# Reshaping a minibinder against YbaQ

Our target is the HTH-type transcriptional regulator YbaQ from Sulfurospirillum diekertiae.

Target sequence: MKMMHREPTHPGVFLEEDYFKPLGLTHEEAAKLLGIDISMLEALLQKELRVSQELAMRLERVFKTEWEFWVNAQRAYDVWRQNQINTNTKV

Starting binder: MDEKILKLLERFREEAEEIVREVDTSEGIKVFVQILPGNEEARFIAHVRLENGNFYRFRAIVTDDKIKAFEVEIIDVDGGSEYVYFIEFDV

Folding the sequences together gives this model.
Amino acid sequence: MKMMHREPTHPGVFLEEDYFKPLGLTHEEAAKLLGIDISMLEALLQKELRVSQELAMRLERVFKTEWEFWVNAQRAYDVWRQNQINTNTKV
Amino acid sequence: MDEKILKLLERFREEAEEIVREVDTSEGIKVFVQILPGNEEARFIAHVRLENGNFYRFRAIVTDDKIKAFEVEIIDVDGGSEYVYFIEFDV
């Protein structure tokens, strides 16, 4: 068993793979359950929207996974993304 | 088919619990497992919050009565992420 360094999974990817697909939810149905605009949901799924604590608490109410999971996952992605930007902007 | 899938689900849960107990000795660890619908394969997913606040996400792909791709993603409370990947799962 060996640890591998890779892009942390964005919360939007967790949602699609761990909840929407297993539950058979369309994006429109998921947006309705979360009480958010479908455009906001689609931005999240494309990794273009960050999960706020308020959104994480909606996710907890609907999908029962603790809001800390969603915030921690977003933070891990943000840290990784910032490191990629730093390494790519050096000319 | 359901009987074979249920046995593999139990093995997946047991392996996830064993991995968690190597790093967290708290009692009452709950592993919720989901089965993703699919034509040729099933996927097992579990999210586990540890007492220290870290999350473990377990995922396996199941085809031909075998767990083929077992993976663990560890999401640190401090915003780190580690990924462990197994191609073959011995059960």

Every structure and binding outcome here is a computational prediction, and none has been measured.

## Round 1: Y83F

We begin with Y83F, which removes a hydroxyl from a binder loop. Tyr83 rests against target Met4 and Arg6, and its backbone hydrogen bonds to that of Met4.

So, the Y83F variant versus the starting design: the variant is predicted to bind more weakly. It can't be placed reliably on the target, and the old contacts don't explain why, since phenylalanine could make them too. The start remains our incumbent, the design to beat.

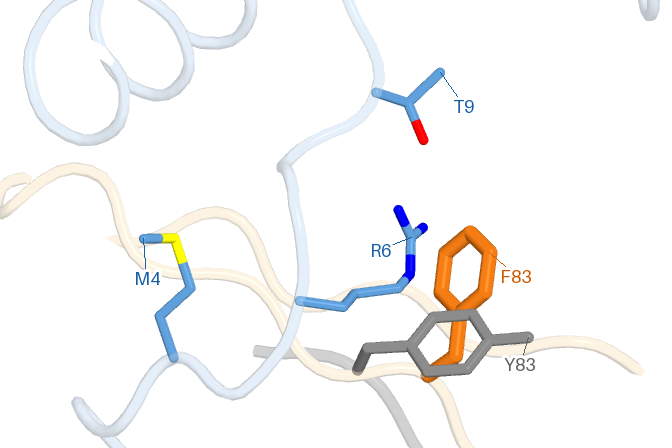
Y83F near target Met4, Arg6 and Thr9, with the old side chain gray, the new one orange and target residues blue. Here and below, any dashes link polar atoms that lie close in one sampled model; some don't hold up in repeat predictions, and the text doesn't count them.

## Round 2: P37R/R57Q

Binder Pro37 grazes target Pro22. Binder Arg57 forms a salt bridge with target Asp18 and leans on Phe14, though it sits near the target's like-charged Arg6.

P37R/R57Q seems to diminish predicted affinity, and no convincing complex emerges. Losing the salt bridge may contribute, but we can't separate the two swaps. Neither is kept.

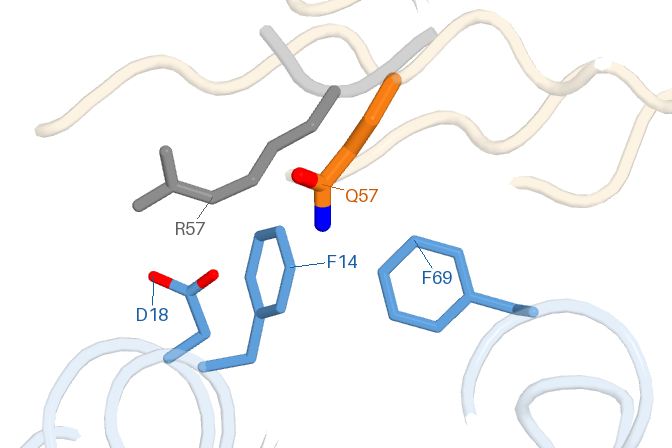
R57Q beside target Phe14, Asp18 and Phe69.

## Round 3: E73K/E82D/Y85R/F86Y

On the binder's fourth strand, Glu73 pairs with target Arg6 and hydrogen bonds to Thr9. Further along, binder Glu82 brushes target Met3, binder Tyr85 skims target Lys2 and Met4, and binder Phe86 covers target Met1.

E73K/E82D/Y85R/F86Y, applied to this binder, yields what is expected to be a looser binder of YbaQ, with no dependable placement. The charge reversal is a natural suspect, although this round alone can't assign blame. The incumbent stays.

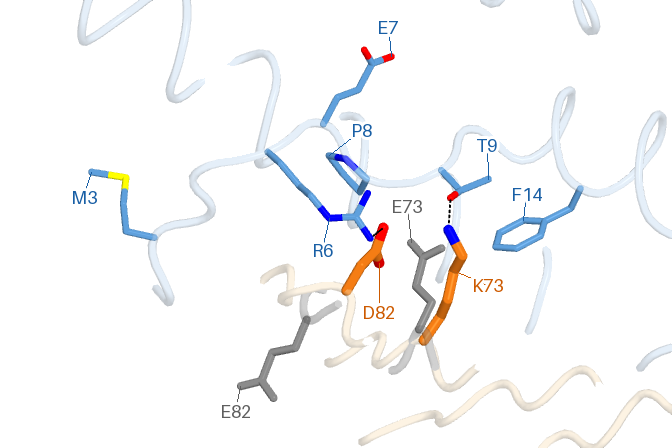
E82D and E73K with target residues including Met3, Arg6, Thr9 and Phe14.

## Round 4: I74A

Next door, binder Ile74 only just reaches target Met3, and this swap trims it to alanine.

From what the model says, I74A likely has no effect on binding. Alanine makes no lasting contact, while binder Arg43 gains a salt bridge to target Asp18 and a hydrogen bond to the backbone of target Glu17. The isoleucine probably contributes little here, and with no gain, we drop the swap.

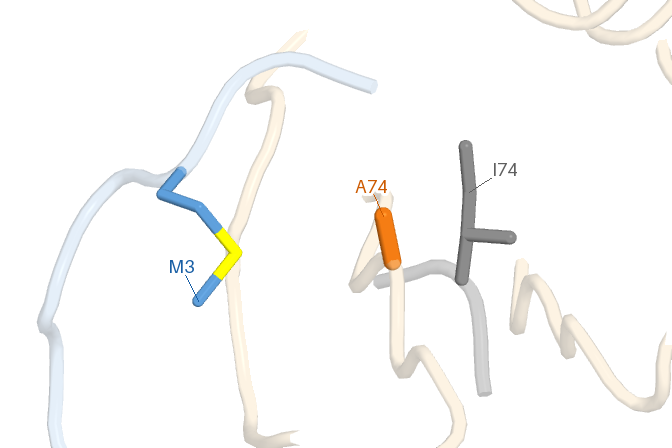
I74A next to target Met3.

## Round 5: L36A/R49Q/R57Q/E73T

Binder Leu36 has no regular partner, and binder Arg49 lightly touches target Glu66 and Glu68. Binder Arg57 and Glu73 hold the salt bridges to target Asp18 and Arg6.

Per the run, L36A/R49Q/R57Q/E73T appears to compromise predicted binding, and the arrangement becomes uncertain. Neutralizing those bridges is a plausible cause, though no single swap is isolated. We keep the incumbent.

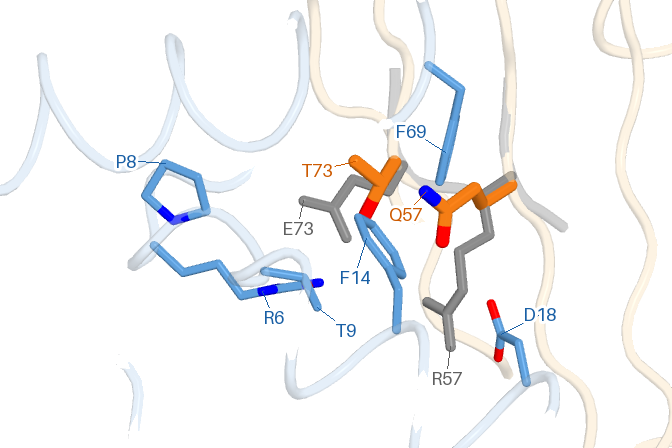
R57Q and E73T, laid onto the earlier design's pose, near target Arg6, Thr9, Phe14 and Asp18.

## Round 6: G80L

Gly80 sits in a binder loop, in glancing contact with target Ala76. Here it becomes leucine.

Honestly, the G80L mutant looks like a step backward in the prediction, and we leave it behind. There is no trustworthy complex to inspect, but the loop may need glycine's backbone freedom, or lack room for leucine.

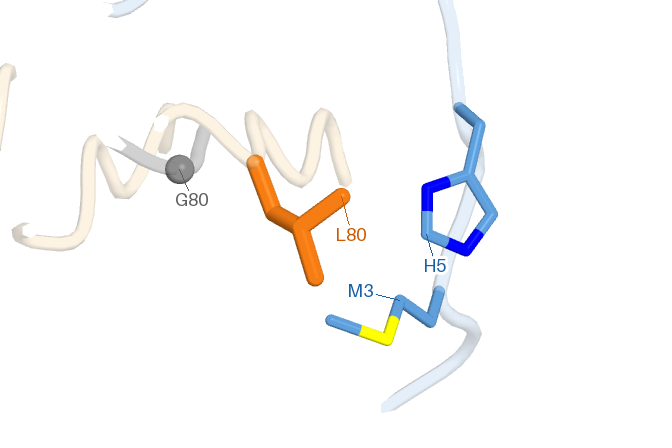
G80L with target Met3 and His5.

## Round 7: E73K

Now E73K comes alone. Recall that binder Glu73 pairs with target Arg6 and hydrogen bonds to both the side chain and backbone of target Thr9.

So, E73K versus the incumbent: the variant is predicted to bind far more weakly, finds no clear seat on the target, and is dropped. This time we can blame one swap. Lysine presumably repels the arginine and can't accept hydrogen bonds as the carboxylate does.

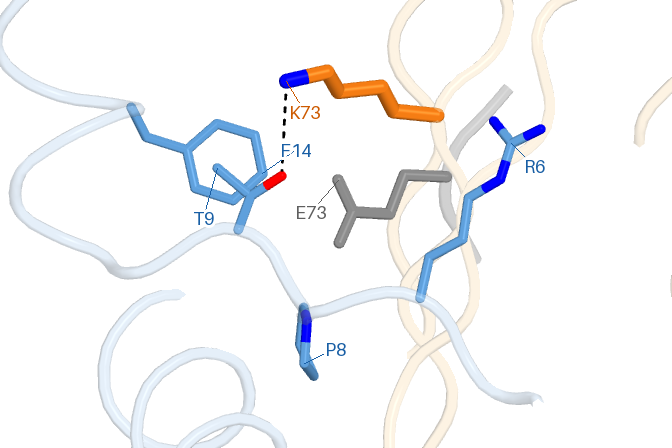
E73K among target Arg6, Pro8, Thr9 and Phe14.

## Round 8: Y83P/F86V

We return to binder Tyr83, which lies against target Met4 and Arg6, and binder Phe86, against target Met1.

Y83P/F86V seems to leave predicted affinity intact. Binder Pro83 now meets target His5, and the backbone bond to Met4 is gone. Binder Val86 merely skims the target's Lys2, Met3, Met4 and Arg6. Apparently this stretch can manage without either aromatic ring, but the incumbent stands.

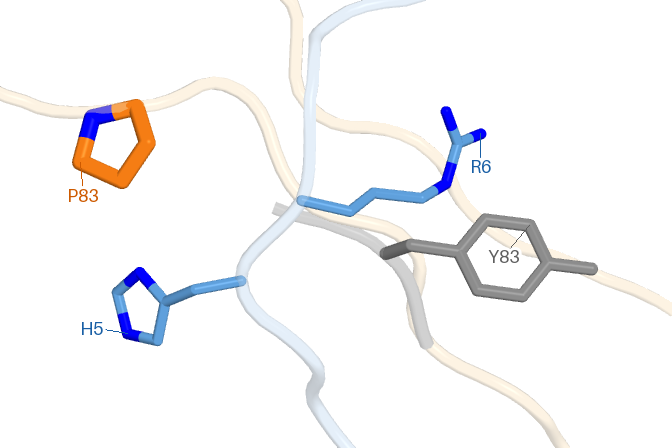
Y83P near target His5 and Arg6, with the old binder laid onto the new pose.

## Round 9: Y85P

Tyr85, on the binder's fifth strand, makes only passing contact with target Lys2 and Met4.

Y85P, applied to this binder, yields a tighter predicted binder of YbaQ. The proline settles against target Met4, binder Ile74 meets target Met3, and binder Arg43 gains bonds to target Asp18 and the Glu17 backbone. Those arginine contacts also arise with the neutral I74A, so the likelier explanation is local: a compact, rigid ring that fits against Met4. Y85P becomes the incumbent.

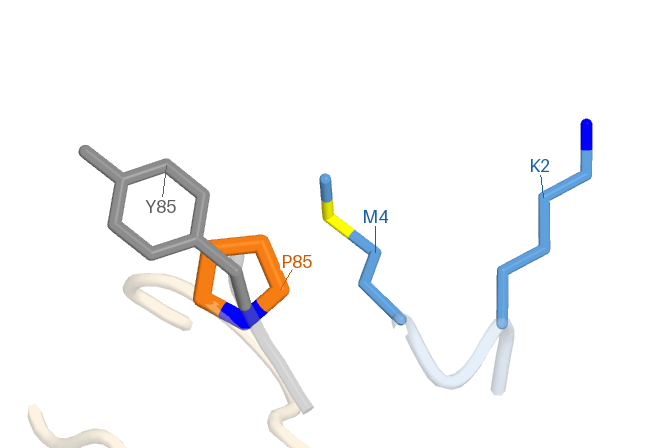
Y85P beside target Lys2 and Met4.

## Round 10: E82V

In this incumbent, the binder's loop residue Glu82 rests on target Met3.

From what the model says, E82V likely makes no difference to binding. Valine keeps that contact. Elsewhere, binder Lys30 pairs with target Glu66 and binder Ile45 meets target Asp18, while binder Gln34 loses its hydrogen bond to target Thr65 and binder Arg43 loses its recent gains. These changes may cancel, and we don't carry the swap forward.

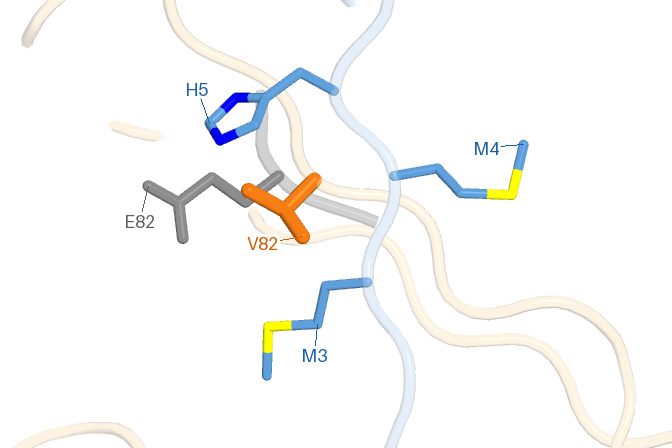
E82V with target Met3, Met4 and His5.

## Round 11: R43T/Y83P

On the binder's second strand, Arg43 engages target Asp18 and the Glu17 backbone. Binder Tyr83 still bonds to the backbone of target Met4 and touches Arg6.

Per the run, R43T/Y83P appears to boost predicted binding greatly, and both swaps join the incumbent. The threonine nestles against target Pro22, binder Leu36 reaches target Pro22 and Leu23, and binder Lys30 pairs with target Glu66. Binder Pro83 has no stable contact, and binder Ile74 and Val84 release the target's N-terminal methionines. Perhaps the shorter threonine lets the sheet approach a nonpolar patch, but the credit belongs to the pair.

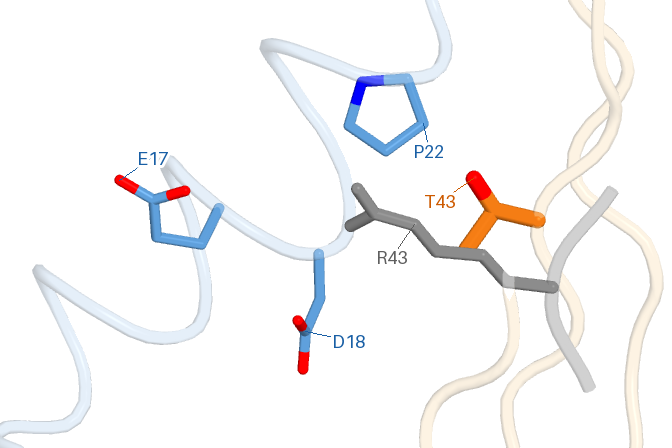
R43T near target Glu17, Asp18 and Pro22.

## Round 12: R49K/D78S

Binder Arg49 now forms salt bridges with target Glu66 and Glu68 and lies along the latter. In a binder loop, Asp78 grazes target Arg75 and Val79.

Honestly, the R49K/D78S mutant looks like a large step backward in predicted binding, so the incumbent holds. Lysine keeps the salt bridges without the packing, and serine finds no lasting partner. Binder Phe55 loses target Glu66, binder Glu22 comes near that same negative charge, and binder Val20 meets target Lys64. Poorer packing and repulsion may contribute, but we can't say which swap is responsible.

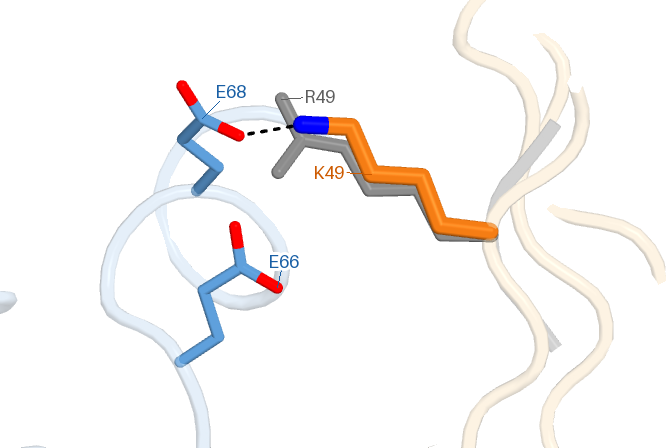
R49K facing target Glu66 and Glu68.

## Round 13: F55N/V84Q

Phe55, on the binder's third strand, spreads across target Glu66, Glu68, Phe69 and Asn72. Binder Val84 currently has no consistent contact.

So, F55N/V84Q versus the incumbent: the variant binds far more weakly in the prediction, with no reliable geometry. A small polar asparagine probably can't replace that broad aromatic surface, though V84Q could also matter. Neither is kept.

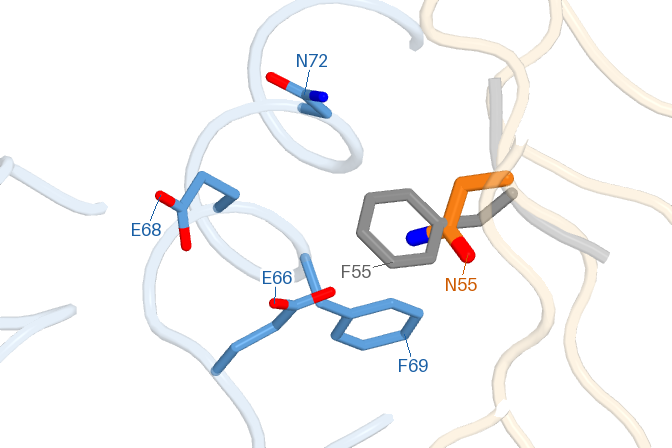
F55N, laid onto the earlier design's pose, by target Glu66, Glu68, Phe69 and Asn72.

## Round 14: F32T/I45H

On the binder's first strand, Phe32 leans on target Lys64 and Thr65. On its second, Ile45 sits against target Asp18.

F32T/I45H seems to diminish predicted affinity sharply, and we discard it. The variant can't be positioned with confidence. Both swaps make nonpolar contacts more polar, so either might weaken the interface or the sheet itself.

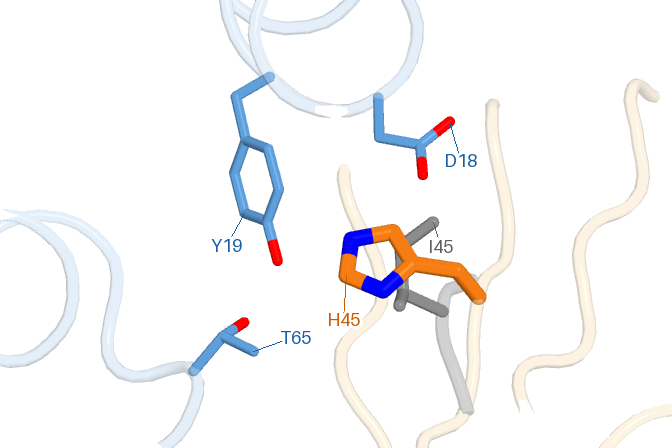
I45H near target Asp18, Tyr19 and Thr65.

## Round 15: S81G/V84S/F86V/E88T

The binder's loop residue Ser81 brushes target Lys2, while its fifth-strand Val84, Phe86 and Glu88 have no steady partners.

S81G/V84S/F86V/E88T, applied to this binder, yields a tighter binder as modelled, and a new incumbent. Binder Ser84, Val86 and Thr88 form backbone hydrogen bonds with the backbones of target Arg6, Met4 and Lys2, respectively, the pattern of antiparallel strand pairing. The serine also touches target Pro8, and the valine target Arg6.

Binder Pro83 and Pro85 meet target His5, and binder Gly81 skims target Val79, Trp80 and Asn83. Against that, binder Arg57 nears target Arg6, and binder Glu73 slips off target Phe14. The strand pairing likely explains the gain, though no single swap can claim it.

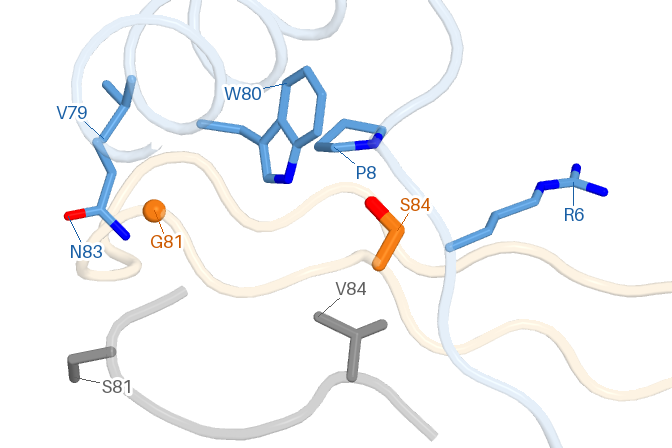
S81G and V84S near target Arg6, Pro8, Val79, Trp80 and Asn83, with the old binder laid onto the new pose.

## Round 16: V77L/I87V

In a binder loop, Val77 touches target Asn72. On the fifth strand, binder Ile87 rests against target Met1 and Met3.

From what the model says, V77L/I87V likely diminishes binding, so the incumbent stays. Both positions keep their partners, and leucine even adds target Arg75. The contacts don't explain this loss.

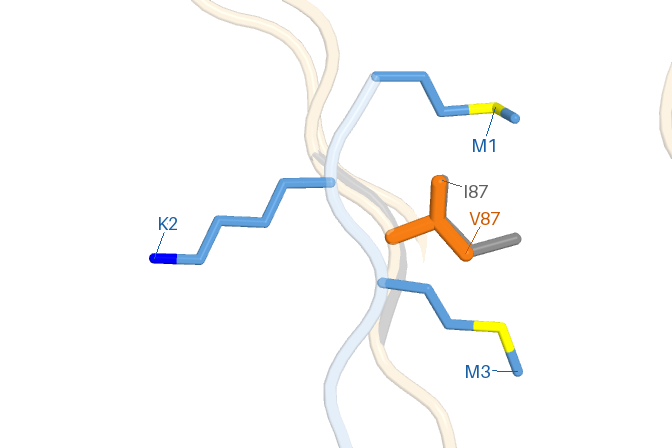
I87V beside target Met1, Lys2 and Met3.

## The final design: R43T/S81G/Y83P/V84S/Y85P/F86V/E88T

Our best design combines the swaps from rounds 9, 11 and 15. Its interface is modelled confidently, and it is predicted to bind far better than the start.

Final binder: MDEKILKLLERFREEAEEIVREVDTSEGIKVFVQILPGNEEATFIAHVRLENGNFYRFRAIVTDDKIKAFEVEIIDVDGGGEPSPVITFDV

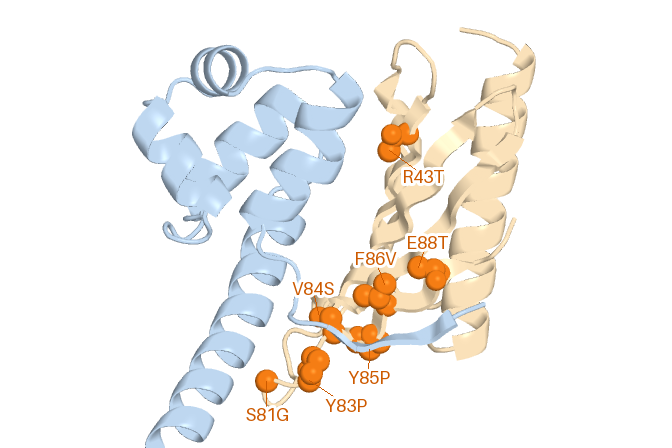
The whole final complex, with the target pale blue, the binder pale orange and side chains that differ from the start as orange spheres.

So what does YbaQ want? The predictions favor an acidic side chain at binder position 73, facing target Arg6 and Thr9, and that is our clearest single-swap lesson. With less direct evidence, they favor arginines at binder positions 49 and 57, by target Glu66 and Asp18, aromatic rings at binder positions 32 and 55, by target Thr65 and Phe69, and a nonpolar side chain at 45.

They also favor a small residue at binder position 43 that shares target Pro22 with binder Leu36. Along the target's N-terminal strand, they favor proline at binder position 85 and backbone pairing through positions 84, 86 and 88, where modest side chains suffice.

What they disfavor is a positive charge at binder position 73, a bulky residue in place of binder Gly80, and combinations that strip the sheet of its salt bridges or nonpolar contacts. Even conservative swaps deserve caution, since keeping the same partners doesn't guarantee the same predicted binding.